# Side-chain substitutions in a minibinder against a plasmid stabilization protein

The surface covered by this 86-residue minibinder combined strands, loops and a short helical stretch of its target, a plasmid stabilization system protein from Hyphomicrobiales. It offered hydrophobic side chains, exposed backbone and a pair of arginines.

Target sequence: MAVIFAPAAAQDVEEISDYIHAENPAAGRRFIAALRERCSRIADVPHGGVPRPTLWPGLRSFAFHRYVIFYTTDGDEVRVERVLHGARDTQWLLNSTPPCLVGLEHS

Starting binder: SPEKEYKSLKKRAKQPMNAQEIMNLLLDIYDLFEDNPEYAKQALSLVKEMKEIVKKKYKQGELTEEAFDFYMEFANAYEEEIEEAQ

Folding the sequences together gives this model.
């Protein structure tokens, strides 16, 4: 199954990678490798993530180290919608202030 | 040191925590394990303690279903990964 990154997700990954690389280039490369491996596993079992229908119809999430991968699937492809820090970028979800993630992702 | 970090994490788990602090603690427990694999048992014990804290808060009406599911997603993933590493 094909995996594609929405523009917002690609930007998320670039920002995280740049932050890590500034601290430790090898750690930045390990992050990218680990992310690619996790996306491959999502593609192998696209319905294995946690459903998030109250946020967005068809949305699923998958915890990945200290991040969460939000994605959708239509049966032919997996589209990664966001890659967010589990604590810093998810306050709206943790504090129960919907509909913040959906609004943020519709850019 | 990993022993100092472990003791600090244990102390934080016993304090009142807001939503952000619960998530930060889960992430910091995983970091203890990732950086110090020899602390796998201690990290696993803390993850299990956090699952009970989260379940208790949910039963008491202190968490929405969305927040509960989110905490449990991370805690379950960490528990599985740490158990497989042992």
């Amino acid at each position: 199954m094909a995996v594609i990154f929405a523009p917002a997700a690609a930007q998320d990954v670039e920002e995280i990678s740049d932050y890590i690389h500034a601290e430790n280039p090898a750690a930045g490369r390990r992050f990218i490798a680990a992310l690619r491996e996790r996306c491959s596993r999502i593609a192998d079992v696209p319905h294995g993530g946690v459903p998030r229908p109250t946020l967005w119809p068809g949305l699923r999430s998958f915890a990945f180290h200290r991040y969460v991968i939000f994605y959708t699937t239509d049966g032919d492809e997996v589209r990664v919608e966001r890659v967010l820090h589990g604590a810093r970028d998810t306050q709206w979800l943790l504090n129960s202030t919907p509909p913040c993630l959906v609004g943020l992702e519709h850019s | 040191s990993p022993e100092k970090e472990y003791k600090s994490l244990k102390k934080r788990a016993k304090q009142p925590m807001n939503a952000q602090e619960i998530m930060n603690l889960l992430l910091d427990i995983y970091d203890l394990f990732e950086d110090n694999p020899e602390y796998a048992k201690q990290a696993l014990s803390l993850v299990k303690e956090m699952k009970e804290i989260v379940k208790k808060k949910y039963k008491q009406g202190e968490l929405t279903e969305e927040a509960f599911d989110f905490y449990m997603e991370f805690a379950n993933a960490y528990e599985e990964e740490i158990e497989e590493a042992q």

The binder's helix 4 lay across the target's strand residues S61 to A63, Y67 and V68, reaching T90, L93 and L94 in the helical stretch. Helix 2 met the target's loops at H65, R66, G86 and A87. All structures and binding effects described here came from computation, with nothing measured. Each round made substitutions in the working design, the best binder up to that point, and was compared with it.

## Round 1: A67R

A67R, in helix 4, was computed to be strongly unfavorable. The alanine had rested against the target's L94, whereas the arginine variant had no reliable placement on the target. A long, charged side chain probably fitted poorly in this close hydrophobic contact.

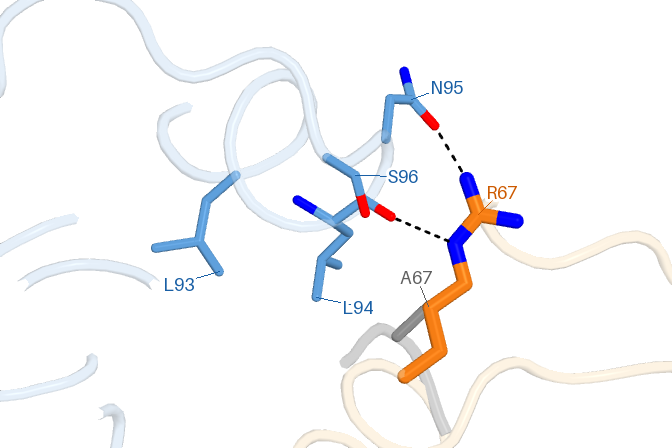
A67R near target L93, L94, N95 and S96, with the old side chain gray, the new one orange and target residues blue. Only one of the repeated predictions is pictured each time, with dashes for its possible hydrogen bonds; the text goes by what most predictions agree on, which may be fewer bonds.

## Round 2: Q42D and F70Q

Together, Q42D and F70Q were computed to be highly unfavorable. Position 42, in helix 3, made no lasting contact either way. In helix 4, F70 had packed against the target's R52, V68, G86, T90, L93 and L94, while glutamine offered only a hydrogen bond to T90. Binder residues A19, Q20 and M23 also lost contacts. Losing the ring was the likelier cause, though neither substitution was tested alone.

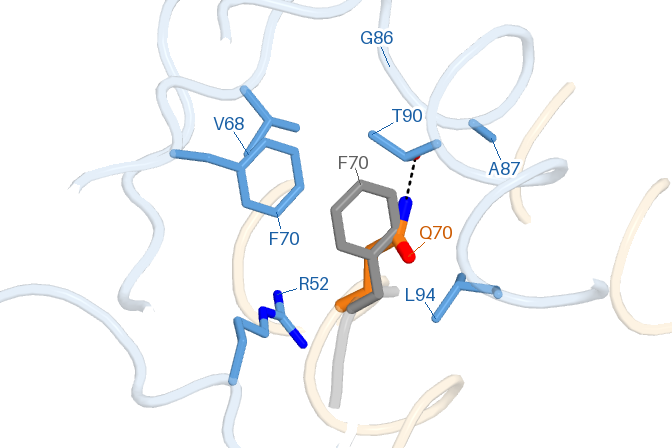
F70Q among target R52, V68, G86, T90 and L94.

## Round 3: E73M and Y78F

The helix 4 pair E73M and Y78F was computed to be very unfavorable. E73 had lain against the target's V50 and S61 to A63, with hydrogen bonds to that strand and a salt bridge to R52. Y78 had packed on the target's H65 and hydrogen-bonded to its backbone. Both substitutions removed polar groups, but the variant could not be docked with confidence, so their effects could not be separated.

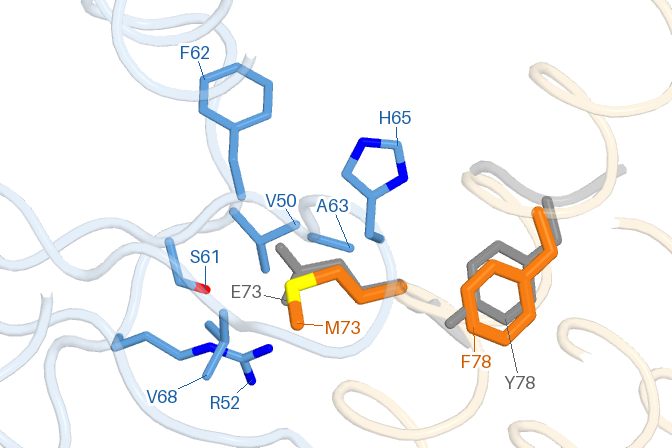
E73M and Y78F with target V50, R52, S61, F62, A63 and H65.

## Round 4: Y58F

Y58F was computed to be essentially neutral and was not kept. Neither ring at this helix 3 position contacted the target consistently, so the hydroxyl apparently mattered little to the interface.

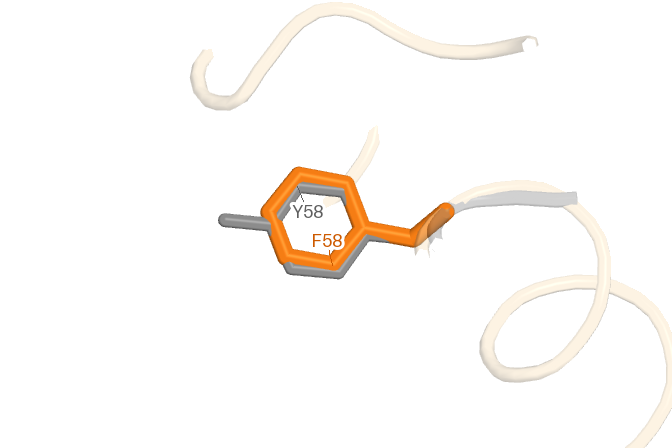
Y58F, with no target residue close enough to be drawn.

## Round 5: D31P and E73R

Combining D31P with E73R was computed to be sharply unfavorable. The binder's D31 and E73 had formed salt bridges with the target's R66 and R52, respectively, and without them no dependable complex emerged. Proline could have distorted helix 2, and the new arginine could have been repelled by R52.

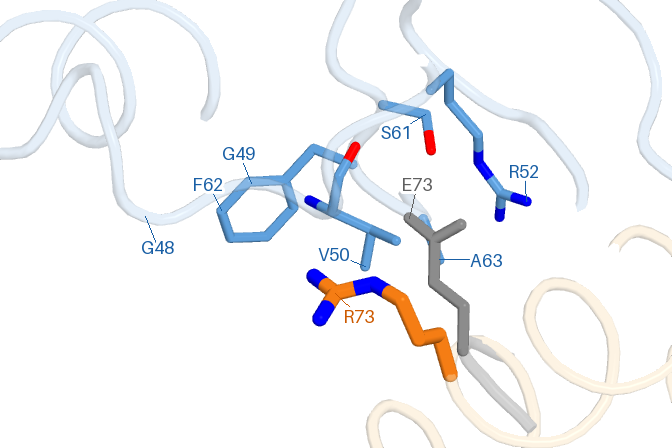
E73R, laid onto the earlier design's pose, near target V50, R52, S61, F62 and A63.

## Round 6: T64Y and F74V

T64Y with F74V was computed to be heavily unfavorable. The binder's loop residue T64 had touched the target's S96, and F74 in helix 4 had covered A63, Y67, V68 and G86. The variant's position was uncertain. Valine may have been too short to fill the ring's space, or tyrosine too bulky for the loop.

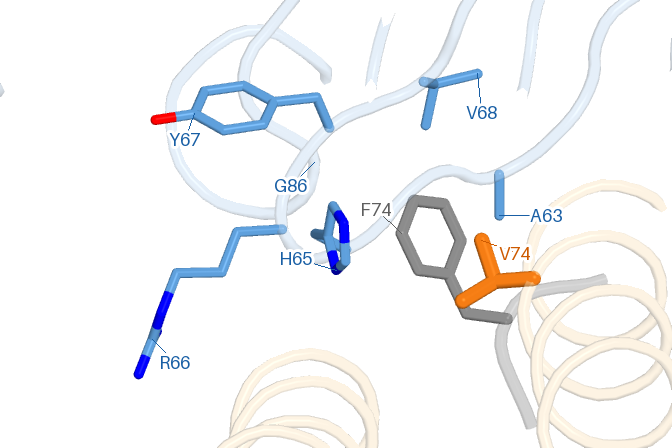
F74V beside target A63, Y67, V68 and G86.

## Round 7: L27I and F74N

A large unfavorable effect was computed for L27I with F74N. L27, in helix 2, had packed against the target's R66. Isoleucine changed its branching, while asparagine put a small polar group on the largely nonpolar patch under the binder's F74. No convincing binding arrangement remained, and suspicion again fell on the missing ring.

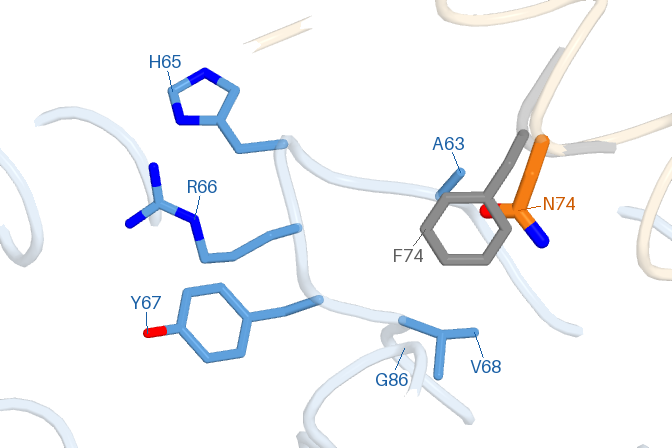
F74N, laid onto the earlier design's pose, beside target A63, Y67, V68 and G86.

## Round 8: L27A and Y78R

L27A and Y78R were jointly computed to be strongly unfavorable. They replaced the binder's contacts with the adjacent target residues R66 and H65, and the variant found no clear seat. Plausibly, alanine left a gap, while arginine lost the aromatic packing and brought positive charge near R66.

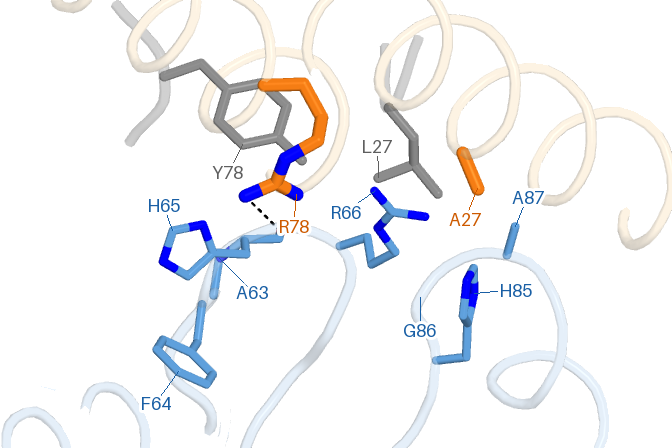
Y78R and L27A around target H65, R66, H85 and G86.

## Round 9: Y71S and E73M

Y71S with E73M was computed to be strongly favorable, and both entered the working design. In helix 4, serine gave up the tyrosine's contact with the target's L94. Methionine lost the glutamate's salt bridge and hydrogen bonds, but kept its packing on V50, S61, F62 and A63 and added V68. The binder's L27 gained contact with the target's G86, while its E66 lost a hydrogen bond to T54.

Burying a carboxylate costs water interactions, so methionine may have filled this site more cheaply. Since E73M also appeared in round 3, its partner evidently mattered: Y78F may have hurt, Y71S may have helped, or both.

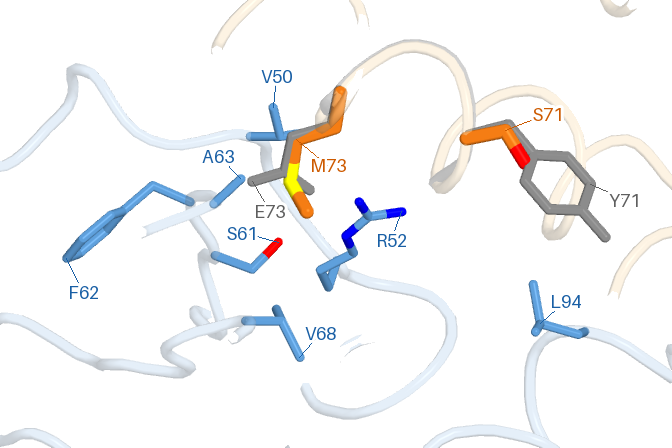
E73M and Y71S with target V50, R52, S61, F62, A63, V68 and L94.

## Round 10: Y30S and F70L

The pairing of Y30S and F70L was computed to be very unfavorable. Serine in helix 2 lost the tyrosine's packing on the target's H65. Leucine still reached T90, L93 and L94, but no longer V68 or G86. A salt bridge from binder E34 to target R66 also disappeared. Both smaller side chains covered less surface, and either could have been responsible.

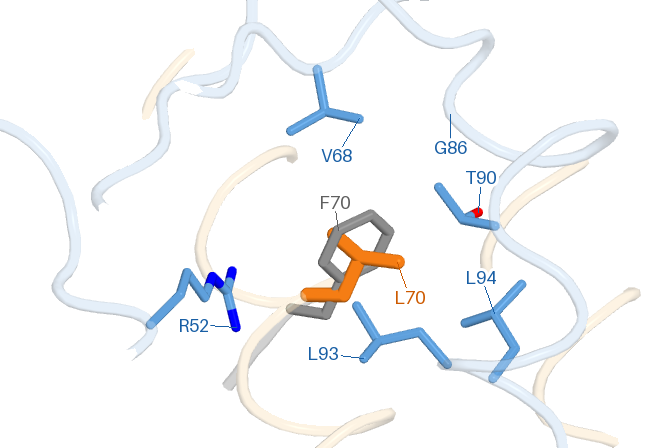
F70L among target V68, G86, T90, L93 and L94.

## Round 11: Q20M and F74V

Q20M plus F74V was computed to be highly unfavorable. Methionine in helix 2 could not reproduce the glutamine's hydrogen bond to the target's A87 backbone. Valine again replaced a ring that here touched the target's A63, R66, Y67, V68 and G86. As with the earlier F74 replacements, the complex was poorly defined, which implicated that position without isolating it.

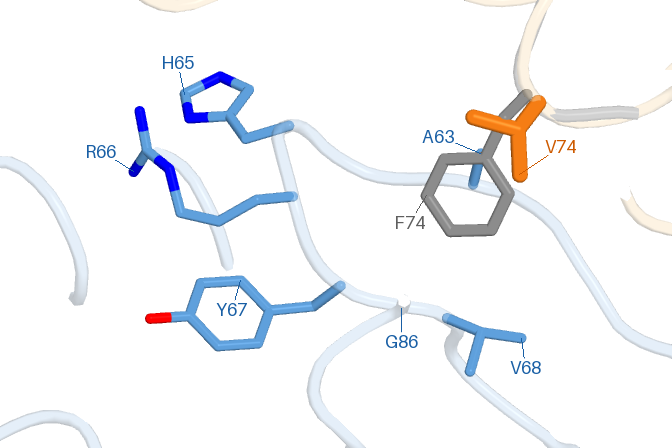
F74V, laid onto the earlier design's pose, near target A63, R66, Y67, V68 and G86.

## Round 12: A67L

On its own, A67L was computed to be strongly unfavorable. Leucine added the target's L93 to alanine's contact with L94, but in helix 2, A19 and M23 lost L94 and L27 lost G86. Taken with A67R, this suggested a size limit, with extra bulk wedging the binder away even when hydrophobic.

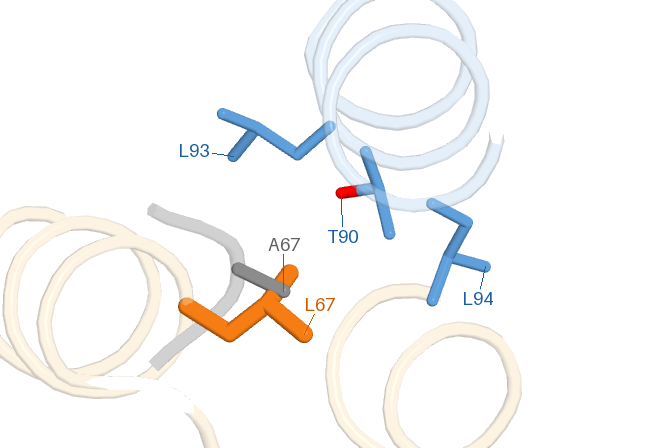
A67L against target T90, L93 and L94.

## Round 13: K57A and F70Y

K57A and F70Y together were computed to be favorable and were carried forward. Position 57, in helix 3, stayed off the interface. Tyrosine kept phenylalanine's packing, also reached the target's R52, and hydrogen-bonded to T90 and the G86 backbone. The binder's T64 gained a hydrogen bond to the target's S96, while M73 lost V68.

The tyrosine probably supplied polar bonds without sacrificing the ring, as glutamine had done. A contribution from K57A could not be excluded.

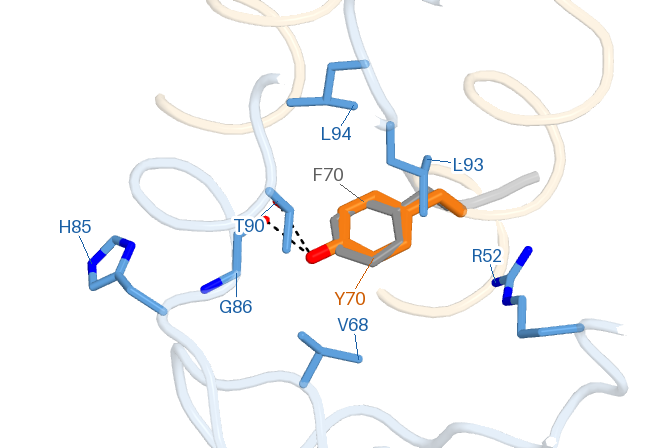
F70Y among target R52, V68, G86, T90, L93 and L94.

## Round 14: Q20W

Q20W was computed to be unfavorable. Tryptophan packed against the target's A87, R88 and Q91, and binder D69 gained a salt bridge to target R52, but glutamine's hydrogen bond to the A87 backbone was gone. That bond may have been worth more than broad contact with a fairly polar edge.

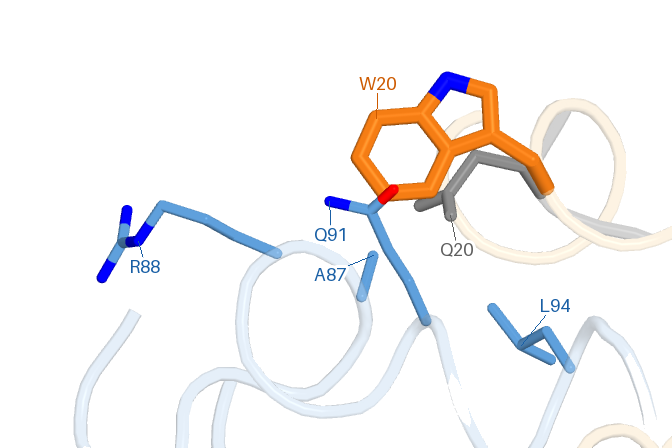
Q20W beside target A87, R88 and Q91.

## Round 15: M73K

For M73K, the effect was computed to be severely unfavorable. Methionine had lain on the target's V50 and S61 to A63, but lysine left no trustworthy bound structure. A positive charge, partly buried near the target's R52, was a likely reason and would also fit the E73R result.

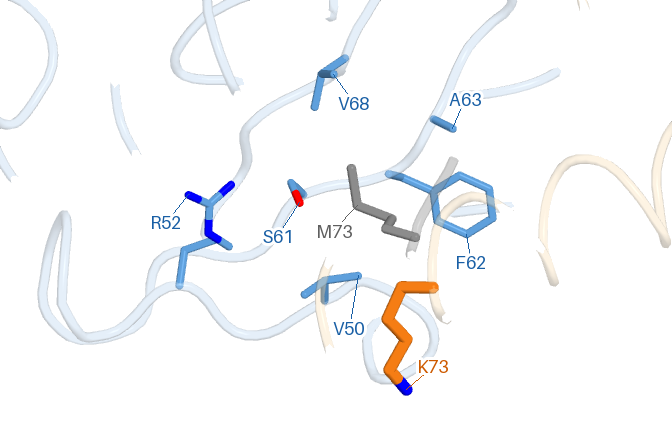
M73K near target V50, R52, S61, F62 and A63.

## Round 16: D69S

D69S was computed to be favorable and joined the working design. In helix 4, aspartate had only grazed the target's R52, whereas serine hydrogen-bonded to it. A small neutral group may have fitted better than a charge that was poorly paired.

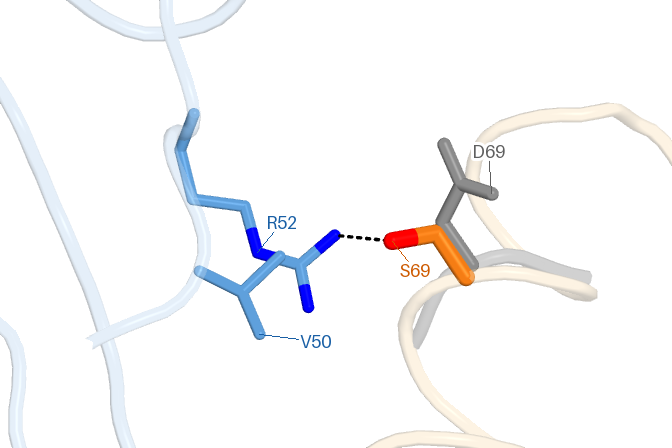
D69S next to target V50 and R52.

## Round 17: M73E

Returning to glutamate with M73E was computed to be unfavorable. It kept methionine's packing partners and restored the salt bridge to the target's R52 and the hydrogen bonds to S61 and the F62 and A63 backbone. The binder's Y70 also gained contact with R52. Those additions apparently did not repay the cost of burying a charge. This single substitution showed that methionine was preferred in this background.

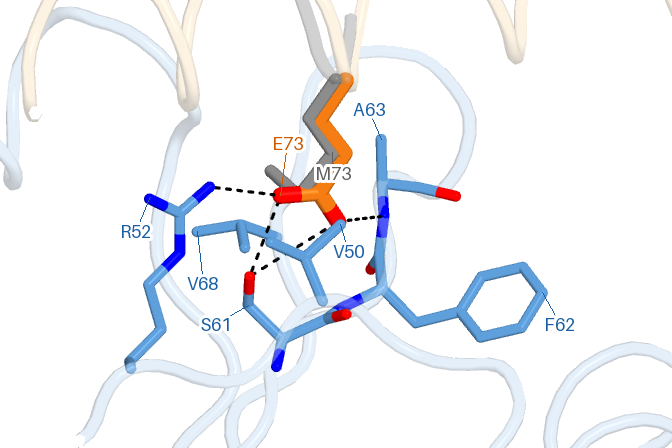
M73E with target V50, R52, S61, F62 and A63.

## What the predictions favored on this target

The best design carried K57A, D69S, F70Y, Y71S and E73M. Its interface was modelled with confidence, and the five substitutions together were computed to be strongly favorable relative to the start.

Final binder: SPEKEYKSLKKRAKQPMNAQEIMNLLLDIYDLFEDNPEYAKQALSLVKEMKEIVKKAYKQGELTEEAFSYSMMFANAYEEEIEEAQ

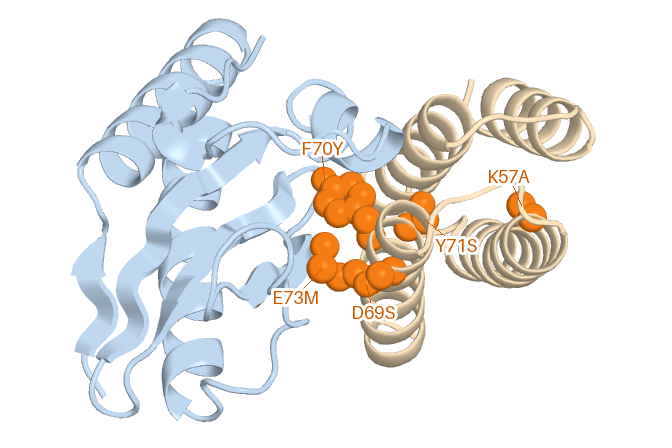
The final complex, with the target pale blue, the binder pale orange and side chains that differ from the start as orange spheres.

The predictions favored an interface built on the binder's helix 4. Position 70 did best with tyrosine, spanning the target's V68, L93 and L94 while bonding to G86 and T90. Position 74 appeared to need its ring over A63, Y67, V68 and G86, although the evidence at both positions came from paired substitutions. Single substitutions supported small alanine at 67 against L94, serine at 69 beside R52, and uncharged methionine at 73 over V50 and S61 to A63.

Around that core, the favored design kept Q20 bonded to the target's A87 backbone. Less directly, the results supported keeping the binder's Y30 and Y78 against H65, and L27 and D31 against R66. The changes to avoid were bulk at 67, tryptophan at 20, smaller side chains at 70 or 74, and charge at 73, especially positive charge.